Engineer: A loop proline on the target, a Novel toxin 17 domain-containing protein, lies against several side chains of an 88-residue minibinder.

The target sequence is: MRAAGPGEEFGLPNQGRIRYVPPKGYNPANPLPRGRNGGYVDRFGNEWTVGPSRTEGHPFEWDVQLSRQGREKIGWLSRDNRHVNVDPFGEVTHR

The starting binder is: MMKKIIKLIREVLGDGFNVVYESKDNVVVAFRDYLGYRVYLAIILKKSGTAEVWVLSEKGKEKTTVRANLEDIRKVLEKVRKRYLEPQ

Folding the sequences together gives this model.
């Protein structure tokens, strides 16, 4: 039996290169924090929203809206230094 | 039609799934197979009048394309139930 990660039931990646990490001090008894656009907020302030993918072979993806801290860590994966698209297994889908 | 498709998913696959994403033309649900592994099922309604049914797991991606009607979609869902929710 595989142990569940935070947000796994909502399709948030818990494996691969780009993973959802809950904010520092997150209490699992509480819902995951939500951001301005209704997405899930991670440890770095990025907001994860789900939607259709424009990448062939990917029926859906996460759009990770980067915070200032998120840009420092993974902004180099983004074409516009604002967003990174991630599949449910933690791999970048859009370049 | 999408609400009927979600109802159909519940009828065939039971209540053990979560809706990850829903729009007019797309639905994605997540469930665990009989061994506990994460599986995603996506149904995409195309303007051509077809429906693409995707199954994503750690093993890979599968796509089945049928006409966009409930009877044909049900048949695909029954195969998904047999393959992923029933012990092999």
């Amino acid at each position: 039996m595989r142990a569940a990660g935070p947000g796994e039931e909502f399709g948030l990646p818990n494996q691969g290169r780009i993973r959802y990490v809950p904010p520092k001090g997150y209490n699992p008894a509480n819902p995951l924090p939500r951001g301005r656009n209704g997405g899930y907020v991670d440890r770095f302030g990025n907001e994860w929203t789900v939607g259709p993918s424009r990448t062939e072979g990917h029926p859906f993806e996460w759009d990770v809206q980067l915070s200032r801290q998120g840009r420092e860590k993974i902004g180099w994966l983004s074409r516009d230094n604002r967003h990174v698209n991630v599949d449910p297994f933690g791999e970048v889908t859009h370049r | 039609m999408m609400k009927k498709i979600i109802k159909l998913i519940r009828e065939v696959l039971g209540d053990g799934f979560n809706v990850v994403y829903e729009s007019k033309d797309n639905v994605v649900v997540a469930f665990r197979d009989y061994l506990g592994y994460r599986v995603y099922l996506a149904i995409i309604l195309k303007k051509s009048g077809t429906a693409e049914v995707w199954v994503l797991s750690e093993k890979g991606k599968e796509k089945t394309t049928v006409r966009a009607n409930l009877e044909d979609i049900r048949k695909v869902l029954e195969k998904v139930r047999k393959r992923y929710l029933e012990p092999q």

How do they meet?

Analyst: That proline is Pro59, and the binder's strands cover it with Ala42, Ile44, Trp54 and Leu56. Nearby, binder Tyr40 rests against target Gly11, Phe60, Pro88 and Phe89. These structures, and every change in binding, are computed rather than measured. Each mutant is compared with the parent sequence, the best design so far.

Engineer: Give me a verdict on A42K: tighter, looser or the same binding?

Analyst: Looser, by prediction. Ala42, on the binder's third strand, touches target Pro59, whereas the lysine mutant cannot be placed reliably. A long, charged side chain probably fits poorly against that nonpolar ring.

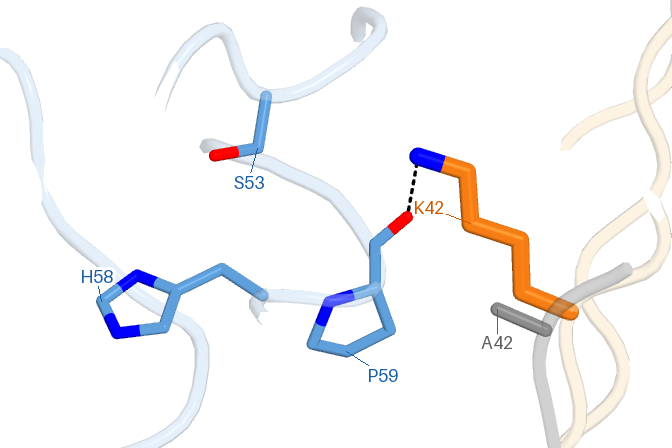
A42K near target Ser53, His58 and Pro59, with the old side chain gray, the new one orange and target residues blue. These views use one predicted model apiece and draw its polar contacts as dashes; only those that persist from model to model count as bonds in the text.

Engineer: I'm deciding whether to order L56M. Does it bind better or worse than the parent sequence?

Analyst: Neither; predicted binding is about the same. On the fourth strand, methionine keeps leucine's contact with target Pro59 and also reaches Phe60. Either hydrophobic side chain seems to serve, and leucine stays.

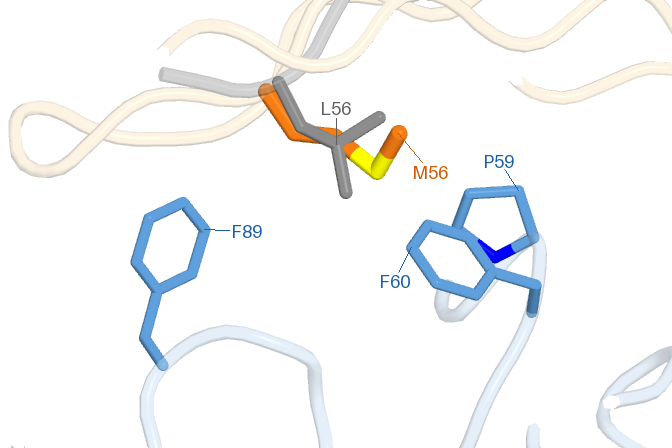
L56M beside target Pro59, Phe60 and Phe89.

Engineer: Is the mutant with N18H and W54I a stronger binder?

Analyst: No, it is predicted to be weaker. In the parent sequence, Asn18 touches target Glu9, and Trp54 covers target Gly57 and Pro59. The mutant has no dependable pose. Losing the broad indole ring may matter, but the two edits aren't separated.

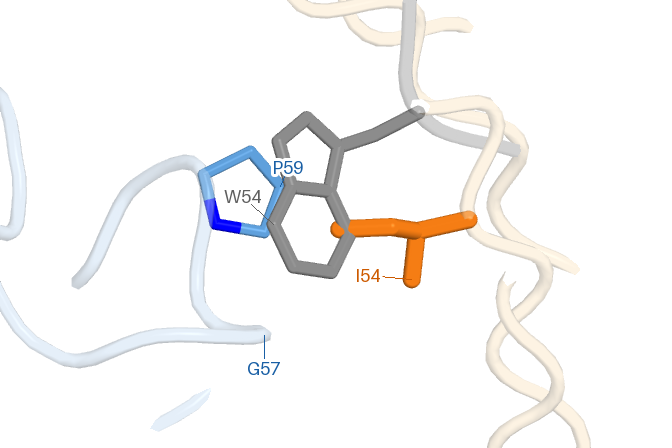
W54I with target Gly57 and Pro59.

Engineer: Is R32M with L56Q worth pursuing for binding?

Analyst: No, it is expected to bind worse. The edits remove the charge behind binder Arg32's salt bridge to target Glu8 and put a polar amide where leucine meets target Pro59. Either could hurt, and the new contacts are uncertain.

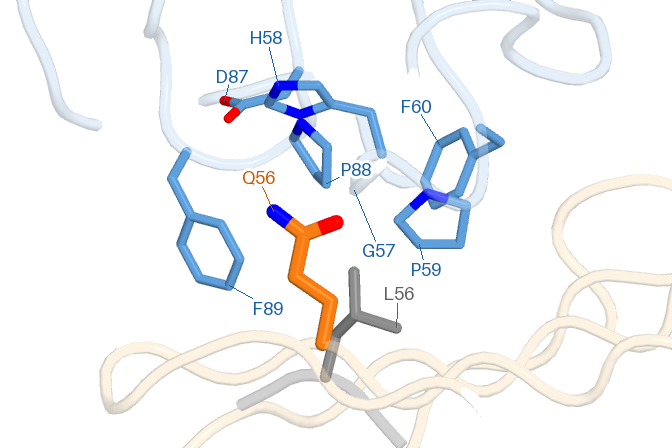
L56Q among target residues including Pro59, Phe60, Pro88 and Phe89.

Engineer: Would V20L with Y37R tighten or loosen the grip on the target?

Analyst: Neither, the model suggests. On the first strand, leucine leans on target Phe10 just as valine does. Binder position 37 makes no lasting target contact as tyrosine or arginine. Neither edit is kept.

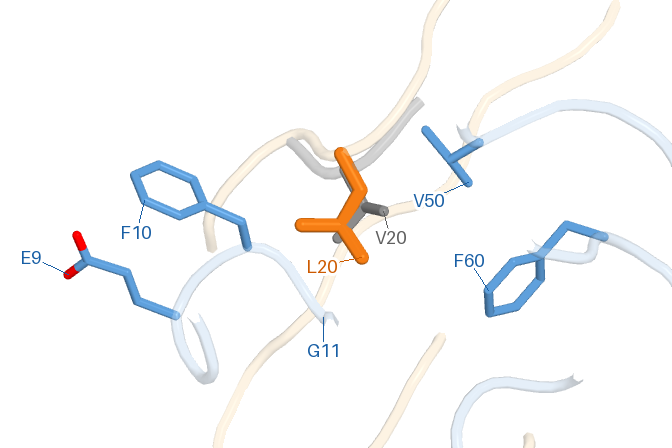
V20L near target Glu9, Phe10, Gly11, Val50 and Phe60.

Engineer: In the computational model, does Y40I tighten or loosen the complex?

Analyst: It loosens the modelled complex. The third-strand tyrosine spans target Gly11, Phe60, Pro88 and Phe89, while isoleucine leaves the binder's placement uncertain. A shorter, branched side chain probably cannot cover that patch as a flat ring does.

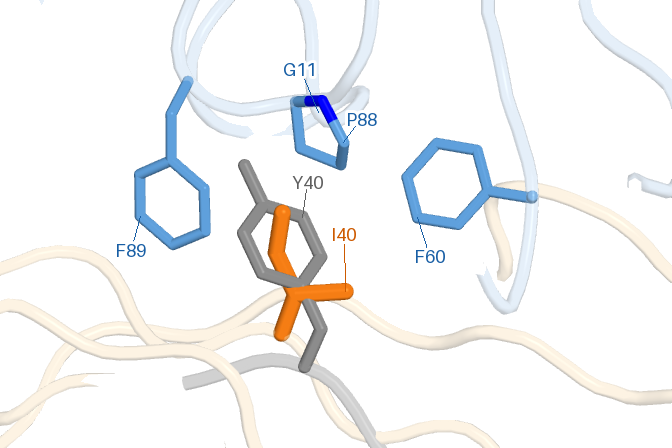
Y40I facing target Gly11, Phe60, Pro88 and Phe89.

Engineer: And your verdict on Y40L?

Analyst: Looser, in the prediction, with no trustworthy pose to replace tyrosine's contacts. Leucine branches farther from the backbone than isoleucine, yet it also falls short, suggesting that hydrophobicity alone is insufficient here.

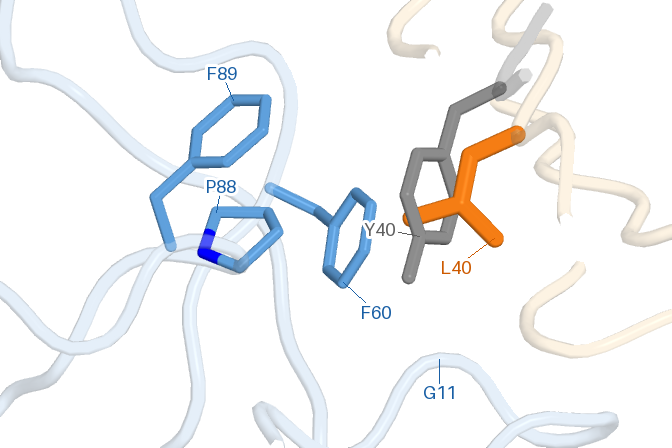
Y40L with target Gly11, Phe60, Pro88 and Phe89.

Engineer: If I order E58L, should I expect better or worse binding?

Analyst: Worse; predicted binding drops. Glu58, in a binder loop, forms a salt bridge with target Arg2 and touches Phe89. The mutant's contacts are unclear, but leucine cannot pair with a charge and may suit this partly polar spot poorly.

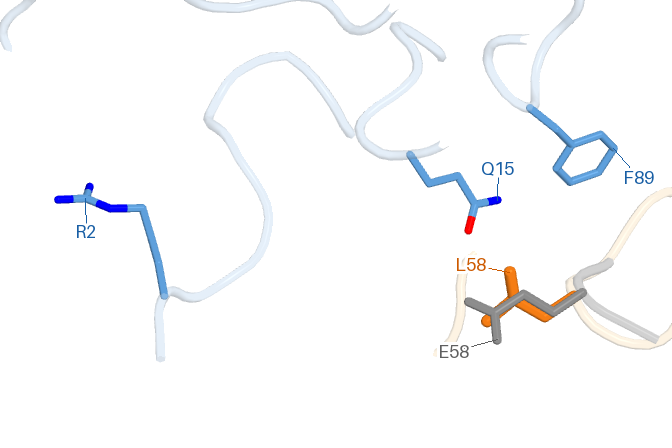
E58L near target Arg2, Gln15 and Phe89.

Engineer: Is S23D a stronger binder than the parent sequence?

Analyst: Yes, stronger by prediction. The first-strand serine has no steady partner on the target. Aspartate just grazes target Pro52, and binder Asn26 now settles against that proline too. The benefit may be indirect, since aspartate's own contact explains little. S23D joins the parent sequence.

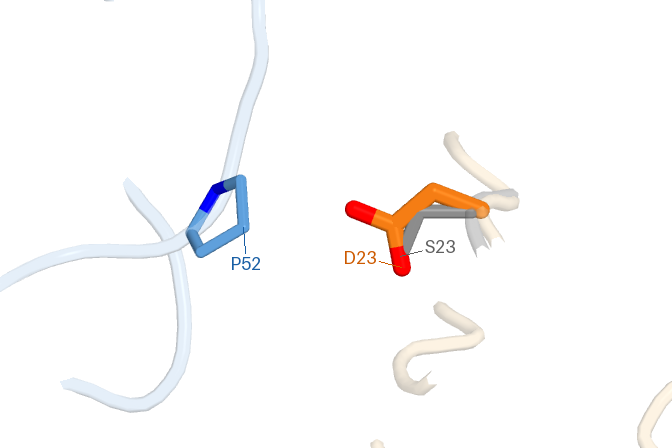
S23D beside target Pro52.

Engineer: Is Y40N worth pursuing?

Analyst: No, it binds worse in the model, and its placement is unreliable. Small, polar asparagine is probably a poor substitute for a ring lying against target Phe60, Pro88 and Phe89.

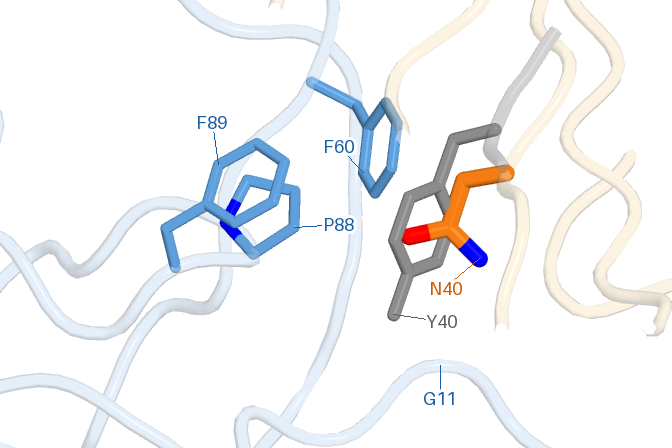
Y40N facing target Gly11, Phe60, Pro88 and Phe89.

Engineer: Would W54L tighten or loosen the grip?

Analyst: Loosen it, by a large predicted margin. The fourth-strand tryptophan lies across target Gly57 and Pro59, and no convincing pose emerges with leucine. This edit stands alone, so it supports the idea that the indole's broad face matters, as the earlier isoleucine mutant suggests.

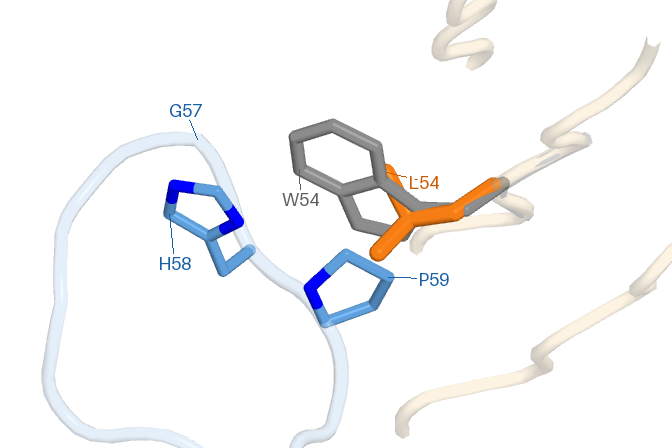
W54L, laid onto the earlier design's pose, with target Gly57, His58 and Pro59.

Engineer: Does R32N tighten or loosen the modelled complex?

Analyst: Neither; computed binding is essentially unchanged. The second-strand arginine's salt bridge to target Glu8 goes, and asparagine finds no stable contact, so that bridge appears dispensable. This casts suspicion on L56Q in the earlier pair, without proving it responsible. Arginine stays.

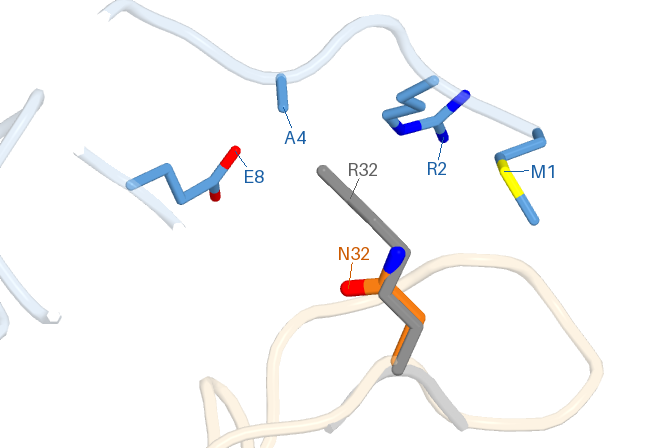
R32N near target Met1, Arg2, Ala4 and Glu8.

Engineer: What is the verdict on S57T with K61R?

Analyst: Tighter, the model predicts. Binder position 57 only brushes target Phe89 either way. On the fifth strand, arginine keeps lysine's hydrogen bond to the backbone of target Gly57, but rests against His58 instead of hydrogen bonding to it. Binder Glu58 also gains contact with target Gln15. Neither edit can be credited alone, and both are carried forward.

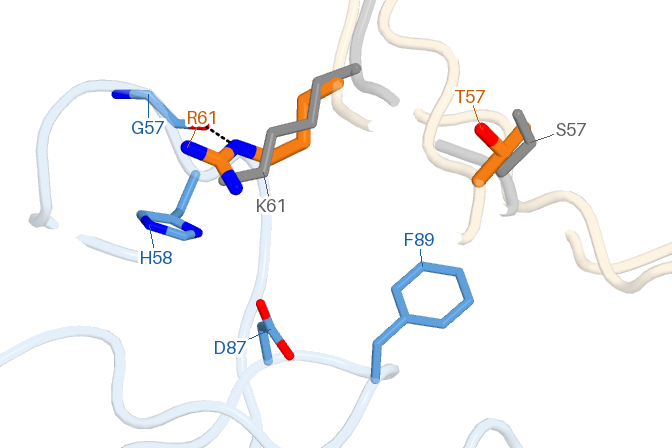
K61R and S57T with target Gly57, His58, Asp87 and Phe89.

Engineer: I'm considering ordering Y40F. Does it bind better or worse?

Analyst: Far better; predicted binding improves greatly. Phenylalanine meets the same target residues as tyrosine: Gly11, Phe60, Pro88 and Phe89. Plausibly, it keeps the ring while sparing a nonpolar patch the hydroxyl. Elsewhere, binder Arg38 gives up its packing and salt bridge with target Glu8 to lie against Asn14, and binder Glu58 stops packing against target Gln15. Y40F enters the parent sequence.

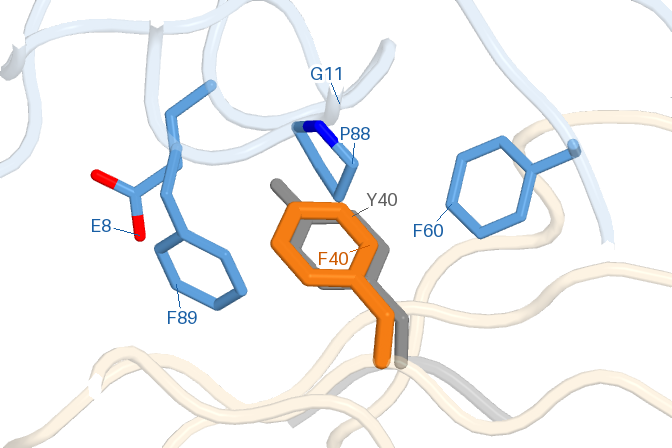
Y40F among target Glu8, Gly11, Phe60, Pro88 and Phe89.

Engineer: Is E58S a stronger binder?

Analyst: No, about equivalent in the prediction. In this parent sequence, the glutamate hydrogen bonds to target Gln15 and touches Phe89; serine keeps only the latter contact. The charge seems unnecessary here, and the earlier leucine result may reflect lost polarity or an awkward shape. Glutamate remains.

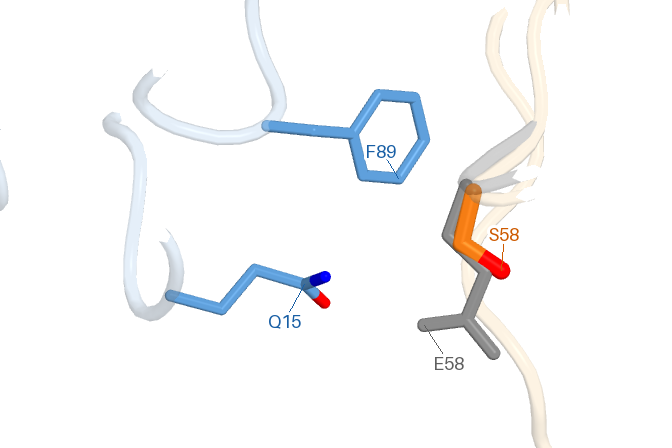
E58S beside target Gln15 and Phe89.

Engineer: Is A42V worth pursuing for binding?

Analyst: No, it is predicted to bind worse. Valine retains alanine's contact with target Pro59 and adds Phe60, so the contacts alone don't explain the drop. Taken with the lysine mutant, it suggests there is little room at this position.

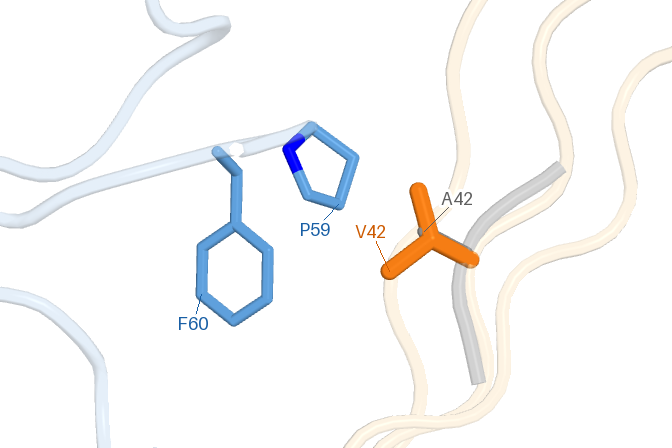
A42V against target Pro59 and Phe60.

Engineer: Would N18E with F40W tighten or loosen the grip?

Analyst: Loosen it greatly, according to the model. Both positions keep their target partners, but glutamate brings a like charge next to target Glu9, and tryptophan may crowd the patch around target Phe60. Binder Arg38 returns to target Glu8, losing hydrogen bonds to Asn14 and the Leu12 backbone. Binder Val20 loses target Gly11, while binder Arg61 gains a hydrogen bond to target His58. Either edit, or both, could be responsible, and neither is kept.

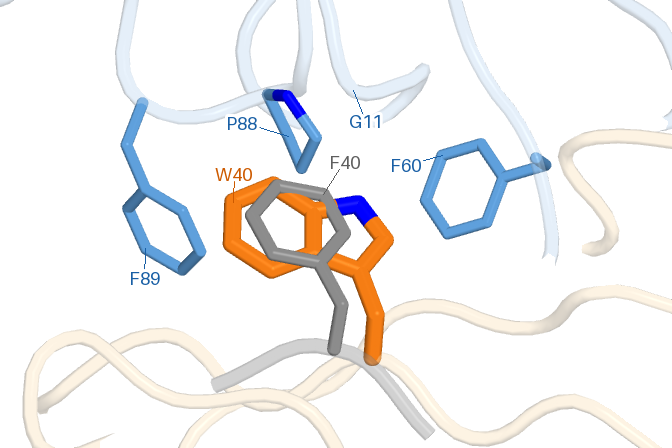
F40W with target Gly11, Phe60, Pro88 and Phe89.

Engineer: Which design ranks highest overall?

Analyst: The one carrying S23D, Y40F, S57T and K61R. Its predicted binding is far better than the starting binder's, and its interface is modelled with confidence.

Its sequence is: MMKKIIKLIREVLGDGFNVVYEDKDNVVVAFRDYLGYRVFLAIILKKSGTAEVWVLTEKGREKTTVRANLEDIRKVLEKVRKRYLEPQ

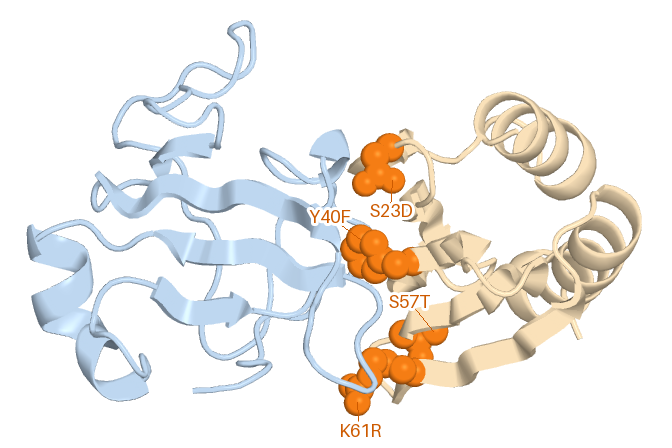
The whole final complex, with the target pale blue, the binder pale orange and side chains that differ from the start as orange spheres.

Engineer: So what does this target want from a binder?

Analyst: The predictions favor a closely fitted nonpolar face built around two aromatic side chains. At binder position 40, phenylalanine does best against target Gly11, Phe60, Pro88 and Phe89. At position 54, tryptophan covers target Gly57 and Pro59. Around that proline, the binder does well with a small alanine at 42 and leucine or methionine at 56, alongside Ile44, which is untested.

At the edges, the predictions favor binder Asp23 near target Pro52, and Thr57 together with Arg61, which hydrogen bonds to the backbone of target Gly57. Binder position 58 accepts polar glutamate or serine, and the salt bridges to target Glu8 each appear expendable.

The model disfavors aliphatic or small polar replacements at binder position 40, leucine at 54 or 58, and valine or lysine at 42. Tryptophan at 40, isoleucine at 54 and glutamine at 56 also warrant caution, though each appears only alongside another edit.